A tryptophan on a helix near the N-terminus, flanked by lysines and a glutamate, marks our site on a Clostridium protein with a putative MazG NTP pyrophosphohydrolase catalytic core. The binder is a nanobody. All structures and outcomes here come from a structural model, so treat them as plausible predictions that no experiment has checked.

The target, possibly one domain of the full protein: MLNKEQIKQCKWIIECNGIKLQKFVAVEELAELQQAISKYQREPTIFNIDSIAKEMADVYIILEELKLIYSICNAEIETEIAYKIKRELKRIEDKNSSDTKGE

The starting nanobody: QVKLEESGGGLVQAGGSLRLSCAASGSISRFSLVGWFRQAPGKEREFVADILGKHGLTYYADSVKGRFTIYRDNYKNTVYLQMNSLKPEDTAVYYCNADRFPSNTDYWGQGTQVTVSS

Co-folded model of the target and the binder:
């Protein structure tokens, strides 16, 4: 998602603000996305869907910062994503097969 | 004016090791990032590794992670790149780079040649 220049800018943000503060900011941004999703469920307006998109952008940024802070490489995350998606699709397939037989 | 001087390049057999040094004329901790880029003939300059000036966190290109180690010695105002398990594709001119945010000023060394033979 983030390009090479944006990743460098994330390093600058960490250097300027410090690791401890940016870990705290990451927790805050996750909560703000949760809040935006909840508000859209109560009031499904175009303004509130825009708020979700804005909070998603903040979450993409803090996920990059967390990778930098904890030295997590993209390959580790990509491997886990592939496994988790495959596992969920199989769970859905198994459930649909059971439902079909049970009519 | 900040000056960066690289040293430690040379010719080495595949599987061998080299340690590059980047000495700064001023305090290393005043930079936001200090690190290494490399450029092979006919290719664009590419990121290798860097280290935060204040916090000391390190970052590596995927192609070198696990083989290269960047570290600094603030007493000597020097950043080092320990290169292990060298491969022919690591052959390049290696450049030290330091930058400062928010001034967004980049400083570059002259480069040091690393050649890895088969």
């Amino acid at each position: 998602m983030l390009n090479k220049e944006q990743i460098k800018q994330c390093k600058w943000i960490i250097e300027c603000n410090g690791i401890k503060l940016q870990k705290f900011v990451a927790v805050e941004e996750l909560a703000e996305l949760q809040q935006a999703i909840s508000k859209y469920q109560r009031e499904p307006t175009i303004f509130n869907i825009d708020s979700i998109a804005k909070e998603m952008a903040d979450v993409y940024i803090i996920l990059e910062e967390l990778k930098l802070i904890y030295s997590i490489c993209n390959a580790e995350i990509e491997t886990e994503i592939a496994y988790k998606i495959k596992r969920e699709l199989k769970r859905i397939e198994d459930k649909n097969s059971s439902d079909t037989k049970g009519e | 004016q900040v000056k960066l001087e690289e040293s430690g390049g040379g010719l080495v057999q595949a599987g061998g090791s080299l340690r590059l040094s980047c000495a700064a004329s001023g305090s290393i901790s005043r930079f936001s990032l200090v690190g290494w880029f490399r450029q092979a003939p006919g290719k664009e300059r590419e990121f290798v590794a860097d280290i935060l000036g204040k916090h000391g966190l390190t970052y590596y290109a995927d192609s070198v992670k696990g083989r290269f180690t960047i570290y600094r010695d603030n007493y000597k105002n020097t950043v080092y790149l320990q290169m292990n398990s060298l491969k022919p594709e690591d052959t390049a001119v290696y450049y030290c780079n330091a930058d400062r945010f928010p001034s967004n000023t980049d400083y570059w060394g002259q480069g040091t040649q690393v050649t890895v033979s088969s």

Numbering runs sequentially along each chain, with no antibody scheme. At the outset, the binder's CDR1 meets target K8, K11 and W12, its CDR2 stretches across K11, E15, I19 and L68, and its CDR3 reaches K8, W12 and C16. Substitutions are always in the binder, and each design is compared with the template, the best design so far.

Q: Is D99N likely to strengthen binding?

A: No, it is probably neutral, and the template stands. In CDR3, D99 forms a salt bridge with target K8 and a hydrogen bond with W12. Uncharged asparagine keeps only the hydrogen bond, but binder N104 now bonds to K8, and L52 and L57 gain hydrophobic contacts, which may compensate.

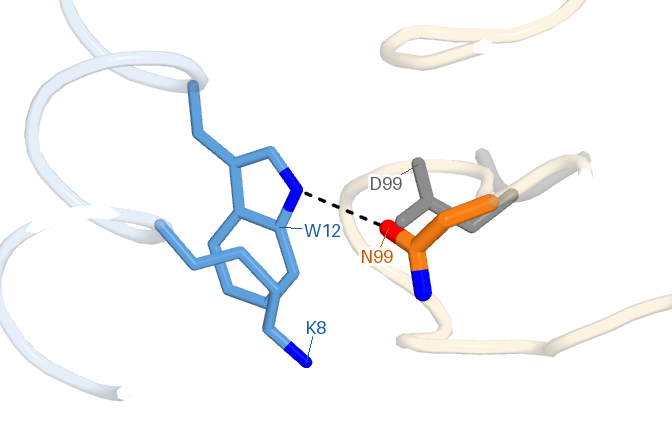
D99N beside target K8 and W12, with the old side chain gray, the new one orange and target residues blue. Dashes in these pictures mark polar contacts in a single prediction; the text goes by what most predictions agree on, which may be fewer bonds.

Q: How would D50Y change the binder's engagement with the target?

A: It is predicted to weaken engagement. D50, in CDR2, pairs with the positive charge of target K11. Tyrosine is bulky and cannot form that salt bridge, which may be why the model finds no reliable placement for this design.

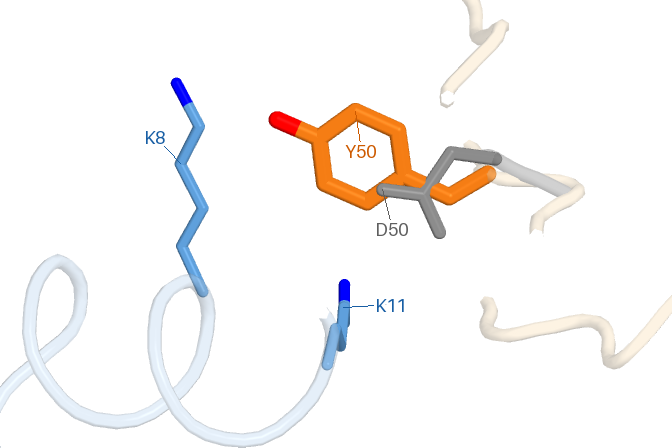
D50Y laid onto the earlier pose, with target K8 and K11.

Q: Is Y59I an upgrade over the template for predicted binding?

A: Yes, it's an upgrade, and it becomes the template. Like tyrosine, isoleucine at this CDR2 position rests against target K11 and L68. Elsewhere, binder L52 gains target I14, and framework D62 reaches C73 and the backbone of N74. The smaller side chain may let this flank settle closer.

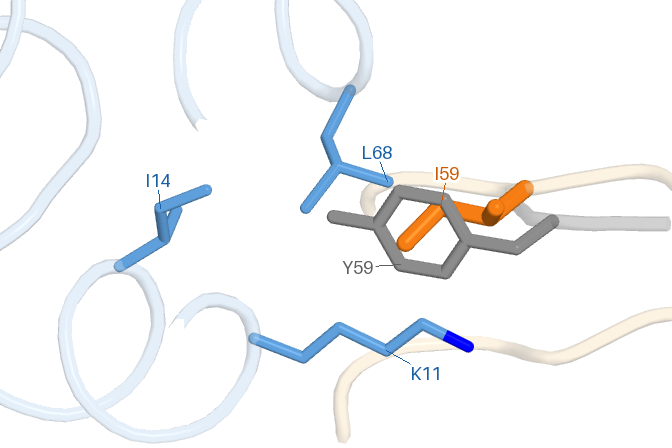
Y59I with target K11, I14 and L68.

Q: Gain, loss or no change from L33I?

A: No change is predicted, so leucine stays. Both isomers at this CDR1 position lie against target K11 and W12, and moving the branch point seems to matter little here.

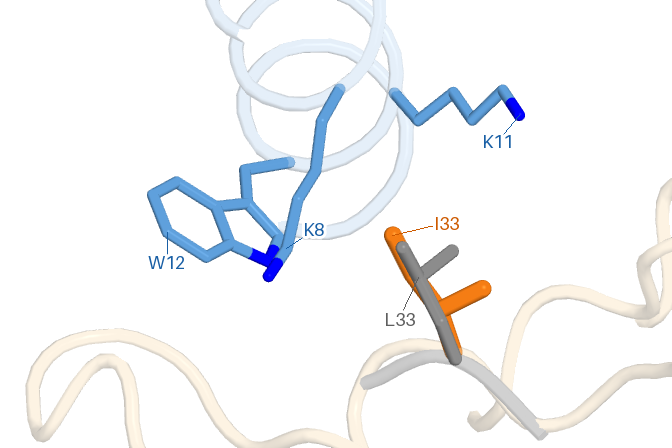
L33I with target K8, K11 and W12.

Q: Does L33M/G53S/N104F reduce the binder's affinity for the target?

A: Yes, predicted affinity decreases. Methionine adds target K8 to its contacts, while S53 in CDR2, like glycine, only grazes E15. In CDR3, F104 gives up asparagine's contact with W12, and D99 lies less closely against K8. Those losses may outweigh methionine's reach, though no single cause is isolated.

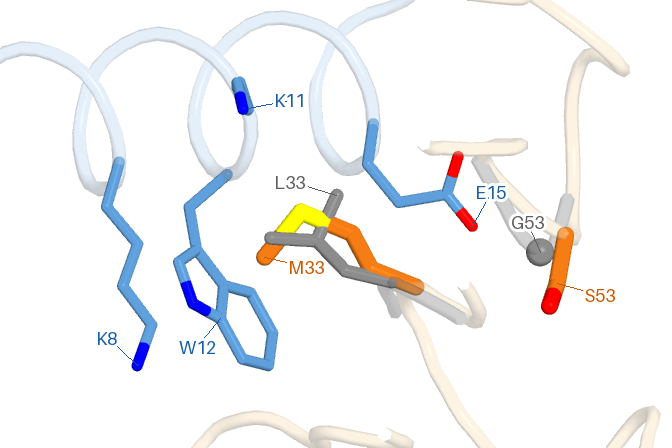
L33M and G53S with target K8, K11, W12 and E15.

Q: In the computational model, does S32R/L33I tighten or loosen the complex?

A: It loosens the complex, leaving no dependable arrangement. S32 in CDR1 only brushes target W12 and E15. Since L33I alone is neutral, suspicion falls on arginine, perhaps too long for this spot despite the nearby negative charge.

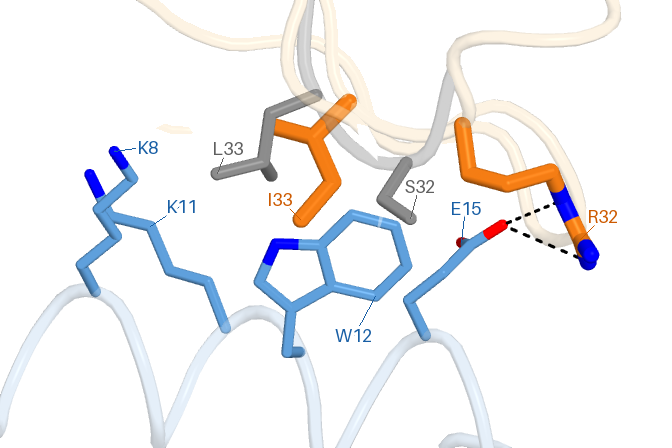
S32R and L33I with target K8, K11, W12 and E15.

Q: Is F31Y/S32Y/I59G likely to strengthen binding?

A: No, it probably weakens it greatly, and the model cannot place the binder with confidence. Glycine removes the side chain that covers target K11 and L68, while the tyrosines add bulk where CDR1 skims W12 and E15. Either change could be costly.

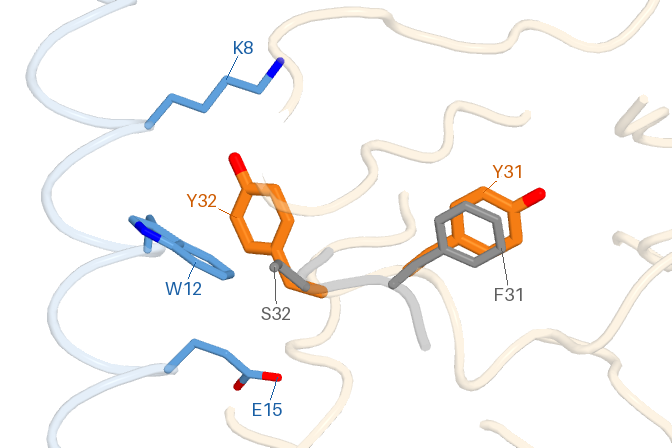
F31Y and S32Y with target K8, W12 and E15.

Q: How would H55Y change the binder's engagement with the target?

A: Predicted engagement weakens sharply, with no trustworthy binding geometry. H55 in CDR2 sits against target E15 and G18, and hydrogen-bonds to E15 through both backbone and side chain. Tyrosine's larger ring probably cannot fit so close to the helix.

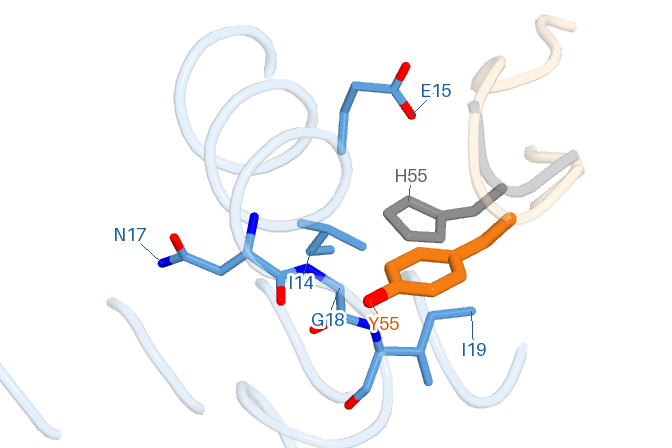
H55Y laid onto the earlier pose, with target I14, E15, G18 and I19.

Q: Is G53H/F101Q an upgrade over the template for predicted binding?

A: No, it's a steep downgrade, and the docking becomes uncertain. Histidine adds a ring beside target E15, while glutamine replaces the CDR3 aromatic that covers W12 and C16. We cannot separate their effects.

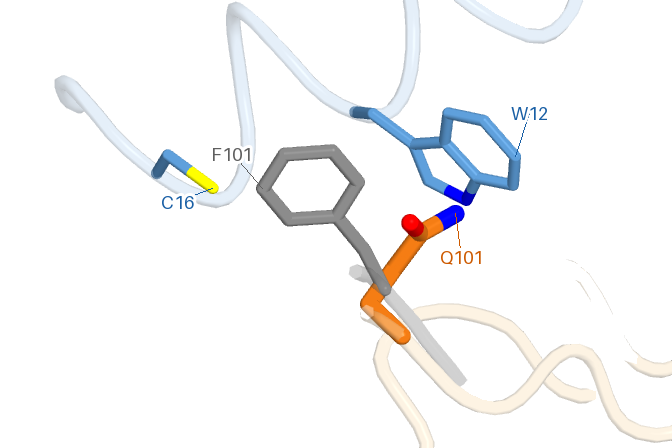
F101Q laid onto the earlier pose, with target W12 and C16.

Q: Gain, loss or no change from I59V/F101T/N104Y?

A: A large predicted loss, with no convincing complex. Valine shortens the side chain against target K11 and L68, threonine offers less surface to W12 and C16, and tyrosine adds bulk beside W12. Together they may spoil the fit on both flanks.

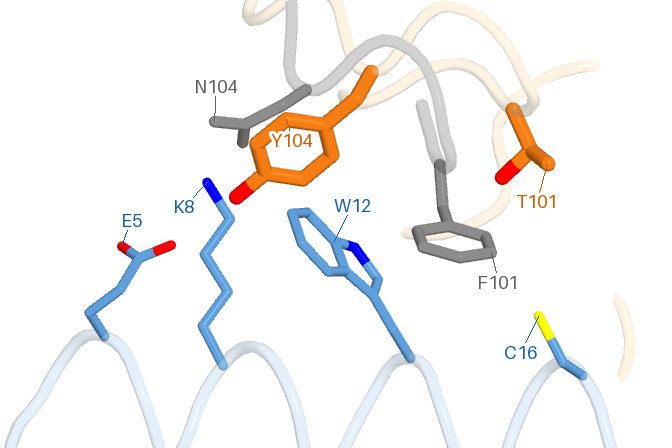
F101T and N104Y laid onto the earlier pose, with target K8, W12 and C16.

Q: Does L52F/I59Y reduce the binder's affinity for the target?

A: Yes, modelled affinity falls steeply, and the binder's position is unresolved. Y59 restores the starting residue, which does allow a complex. That points to F52, alone or with Y59, perhaps crowding the spot where leucine fits against target I14 and E15.

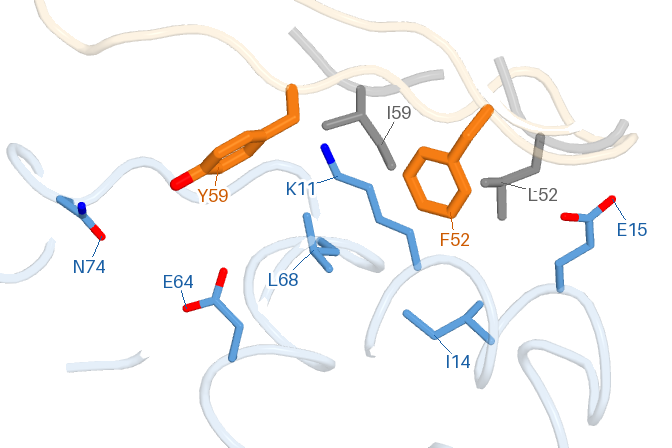
L52F and I59Y with target K11, I14, E15 and L68.

Q: In the computational model, does G53H/H55A/D99S tighten or loosen the complex?

A: It tightens the complex, giving us a new template. H53 gains a backbone hydrogen bond to target E15. A55 keeps its own and now touches I14, while binder L52 gains K11. The gain comes even though S99 gives up the K8 salt bridge and N104 leaves W12. Shrinking residue 55 may let CDR2 reseat, but the credit belongs to the set.

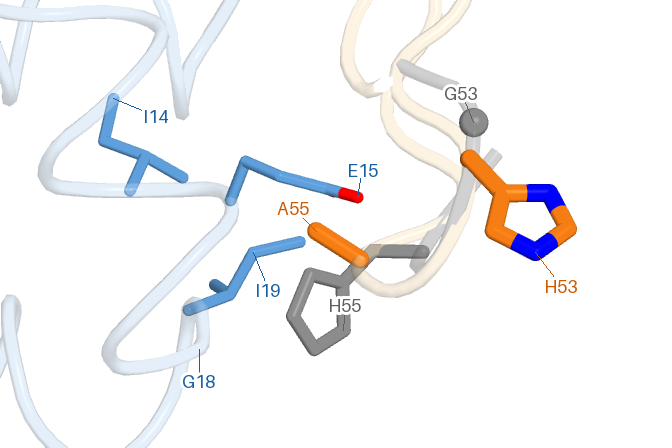
G53H and H55A with target I14, E15, G18 and I19.

Q: Is I59L/S103V likely to strengthen binding?

A: No, it probably weakens it a great deal, and no credible pose emerges. Leucine reshapes the contact with target K11 and L68, and valine enlarges a CDR3 residue that hardly reaches W12. The contacts do not explain so large an effect.

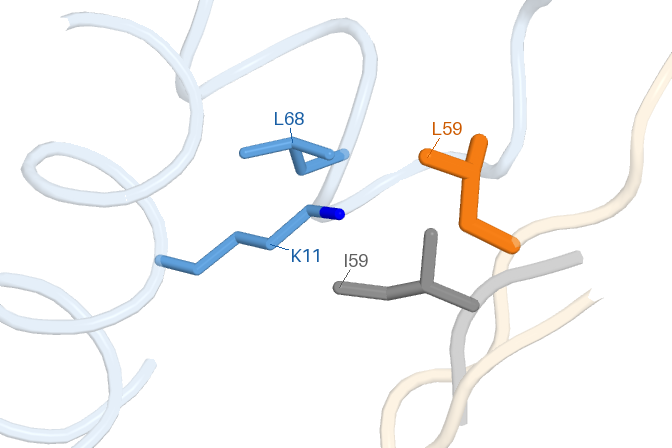
I59L with target K11 and L68.

Q: How would A55Y/I59Q/S99Y change the binder's engagement with the target?

A: It is expected to weaken engagement severely, with no settled placement. Tyrosine at 55, already harmful alone, replaces the alanine tucked against target I14. Glutamine also brings a polar group to L68, and Y99 adds bulk near K8 and W12.

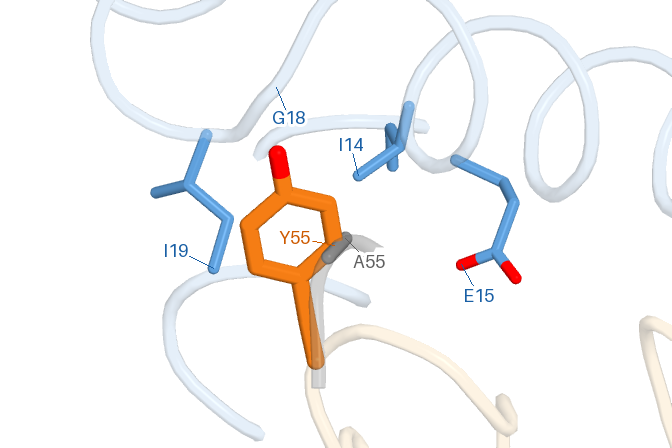
A55Y with target I14, E15, G18 and I19.

Q: Is D50E/S103L an upgrade over the template for predicted binding?

A: No, it's a downgrade. Glutamate preserves the salt bridge with target K11, while L103 makes no lasting contact where serine brushed W12. The longer acid may fit less well, or the leucine may disturb CDR3; the contacts do not say which.

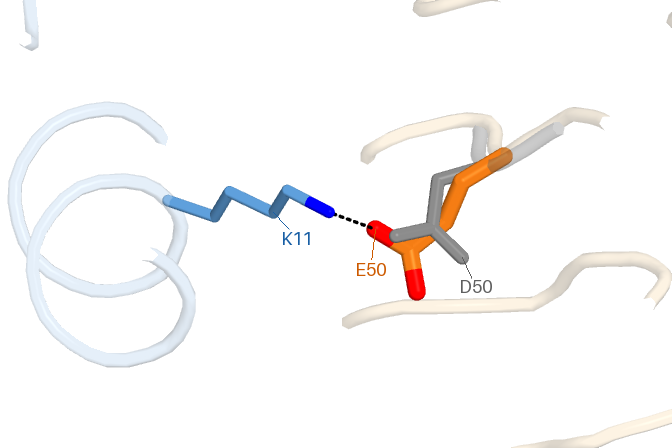
D50E with target K11.

Q: Gain, loss or no change from S32T/F101W/S103A?

A: A heavy predicted loss, with the binder's placement in doubt. All these positions border target W12. Tryptophan may be too large for phenylalanine's place against W12 and C16, although the smaller changes could contribute.

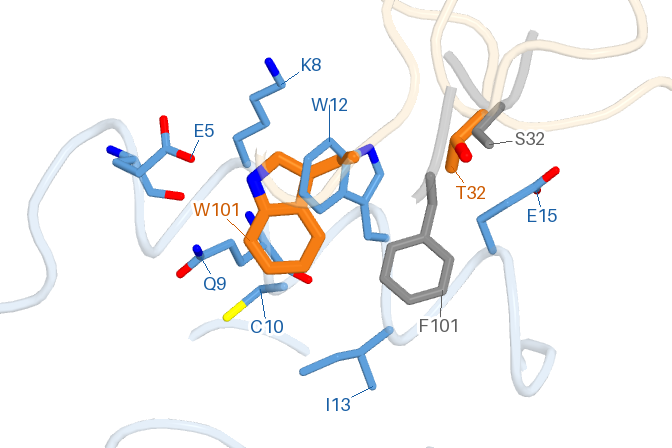
S32T and F101W laid onto the earlier pose, with target W12, E15 and their neighbors.

Q: Does L33I/F101Q reduce the binder's affinity for the target?

A: No, predicted affinity increases, and this design becomes the template. I33 keeps target K11 and W12 and adds E15. Q101 leaves C16 and only skims W12, but binder S32 and S99 close in on W12, and S32 on E15 too. Removing the phenyl ring may let them approach. Recall that L33I was neutral and F101Q was part of a losing pair, so their value seems to depend on the surrounding residues.

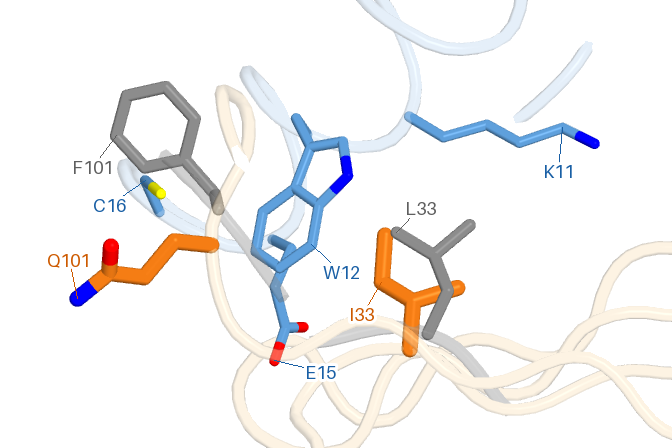
L33I and F101Q with target K11, W12, E15 and C16.

Q: In the computational model, does S32G/I33T/L52T tighten or loosen the complex?

A: It loosens the complex markedly, leaving no well-defined pose. Glycine removes the side chain against target W12 and E15, and the threonines put smaller, polar groups where isoleucine and leucine cover K11, W12, I14 and E15. This probably thins the hydrophobic center of the interface.

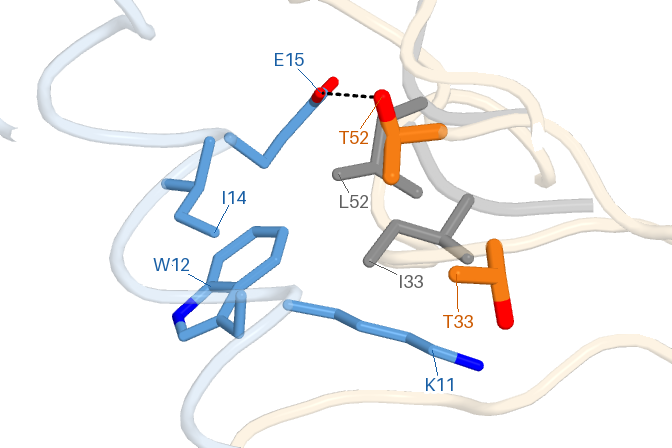
I33T and L52T with target K11, W12, I14 and E15.

The best design overall carries L33I/G53H/H55A/Y59I/D99S/F101Q. It is predicted to bind far better than the starting nanobody, with moderate confidence in the modelled interface.

Its sequence: QVKLEESGGGLVQAGGSLRLSCAASGSISRFSIVGWFRQAPGKEREFVADILHKAGLTIYADSVKGRFTIYRDNYKNTVYLQMNSLKPEDTAVYYCNASRQPSNTDYWGQGTQVTVSS

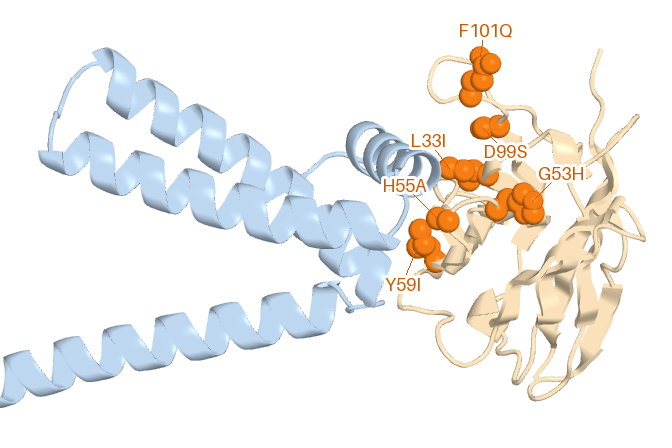
The whole final complex, with the target pale blue, the binder pale orange and side chains that differ from the start as orange spheres.

So what does this target want? The predictions favor medium-sized aliphatic side chains along its helix: binder I33 against K11, W12 and E15, L52 against K11, I14 and E15, L57 against I14, I19 and I69, and I59 against K11 and L68. They favor an acid at 50, preferably aspartate, facing K11. Target K8 pairs with binder D106 in the final model, and the acid at 99 appears dispensable.

Target E15 takes hydrogen bonds from the backbone of binder residues 53 to 55, where histidine at 53 and alanine at 55 arrive together. Around W12, the favored design uses compact residues, S32, S99 and P102, with no aromatic needed at 101. Framework D62 and K65 extend the interface to target S71, C73 and N74.

The predictions argue against tyrosine at 50 or 55. Less directly, because the substitutions come in groups, they argue against bulk at 32, 52, 103 or 104, and against trading the central aliphatic residues for glycine or polar ones. Above all they favor a close fit, with each substitution judged alongside its neighbors.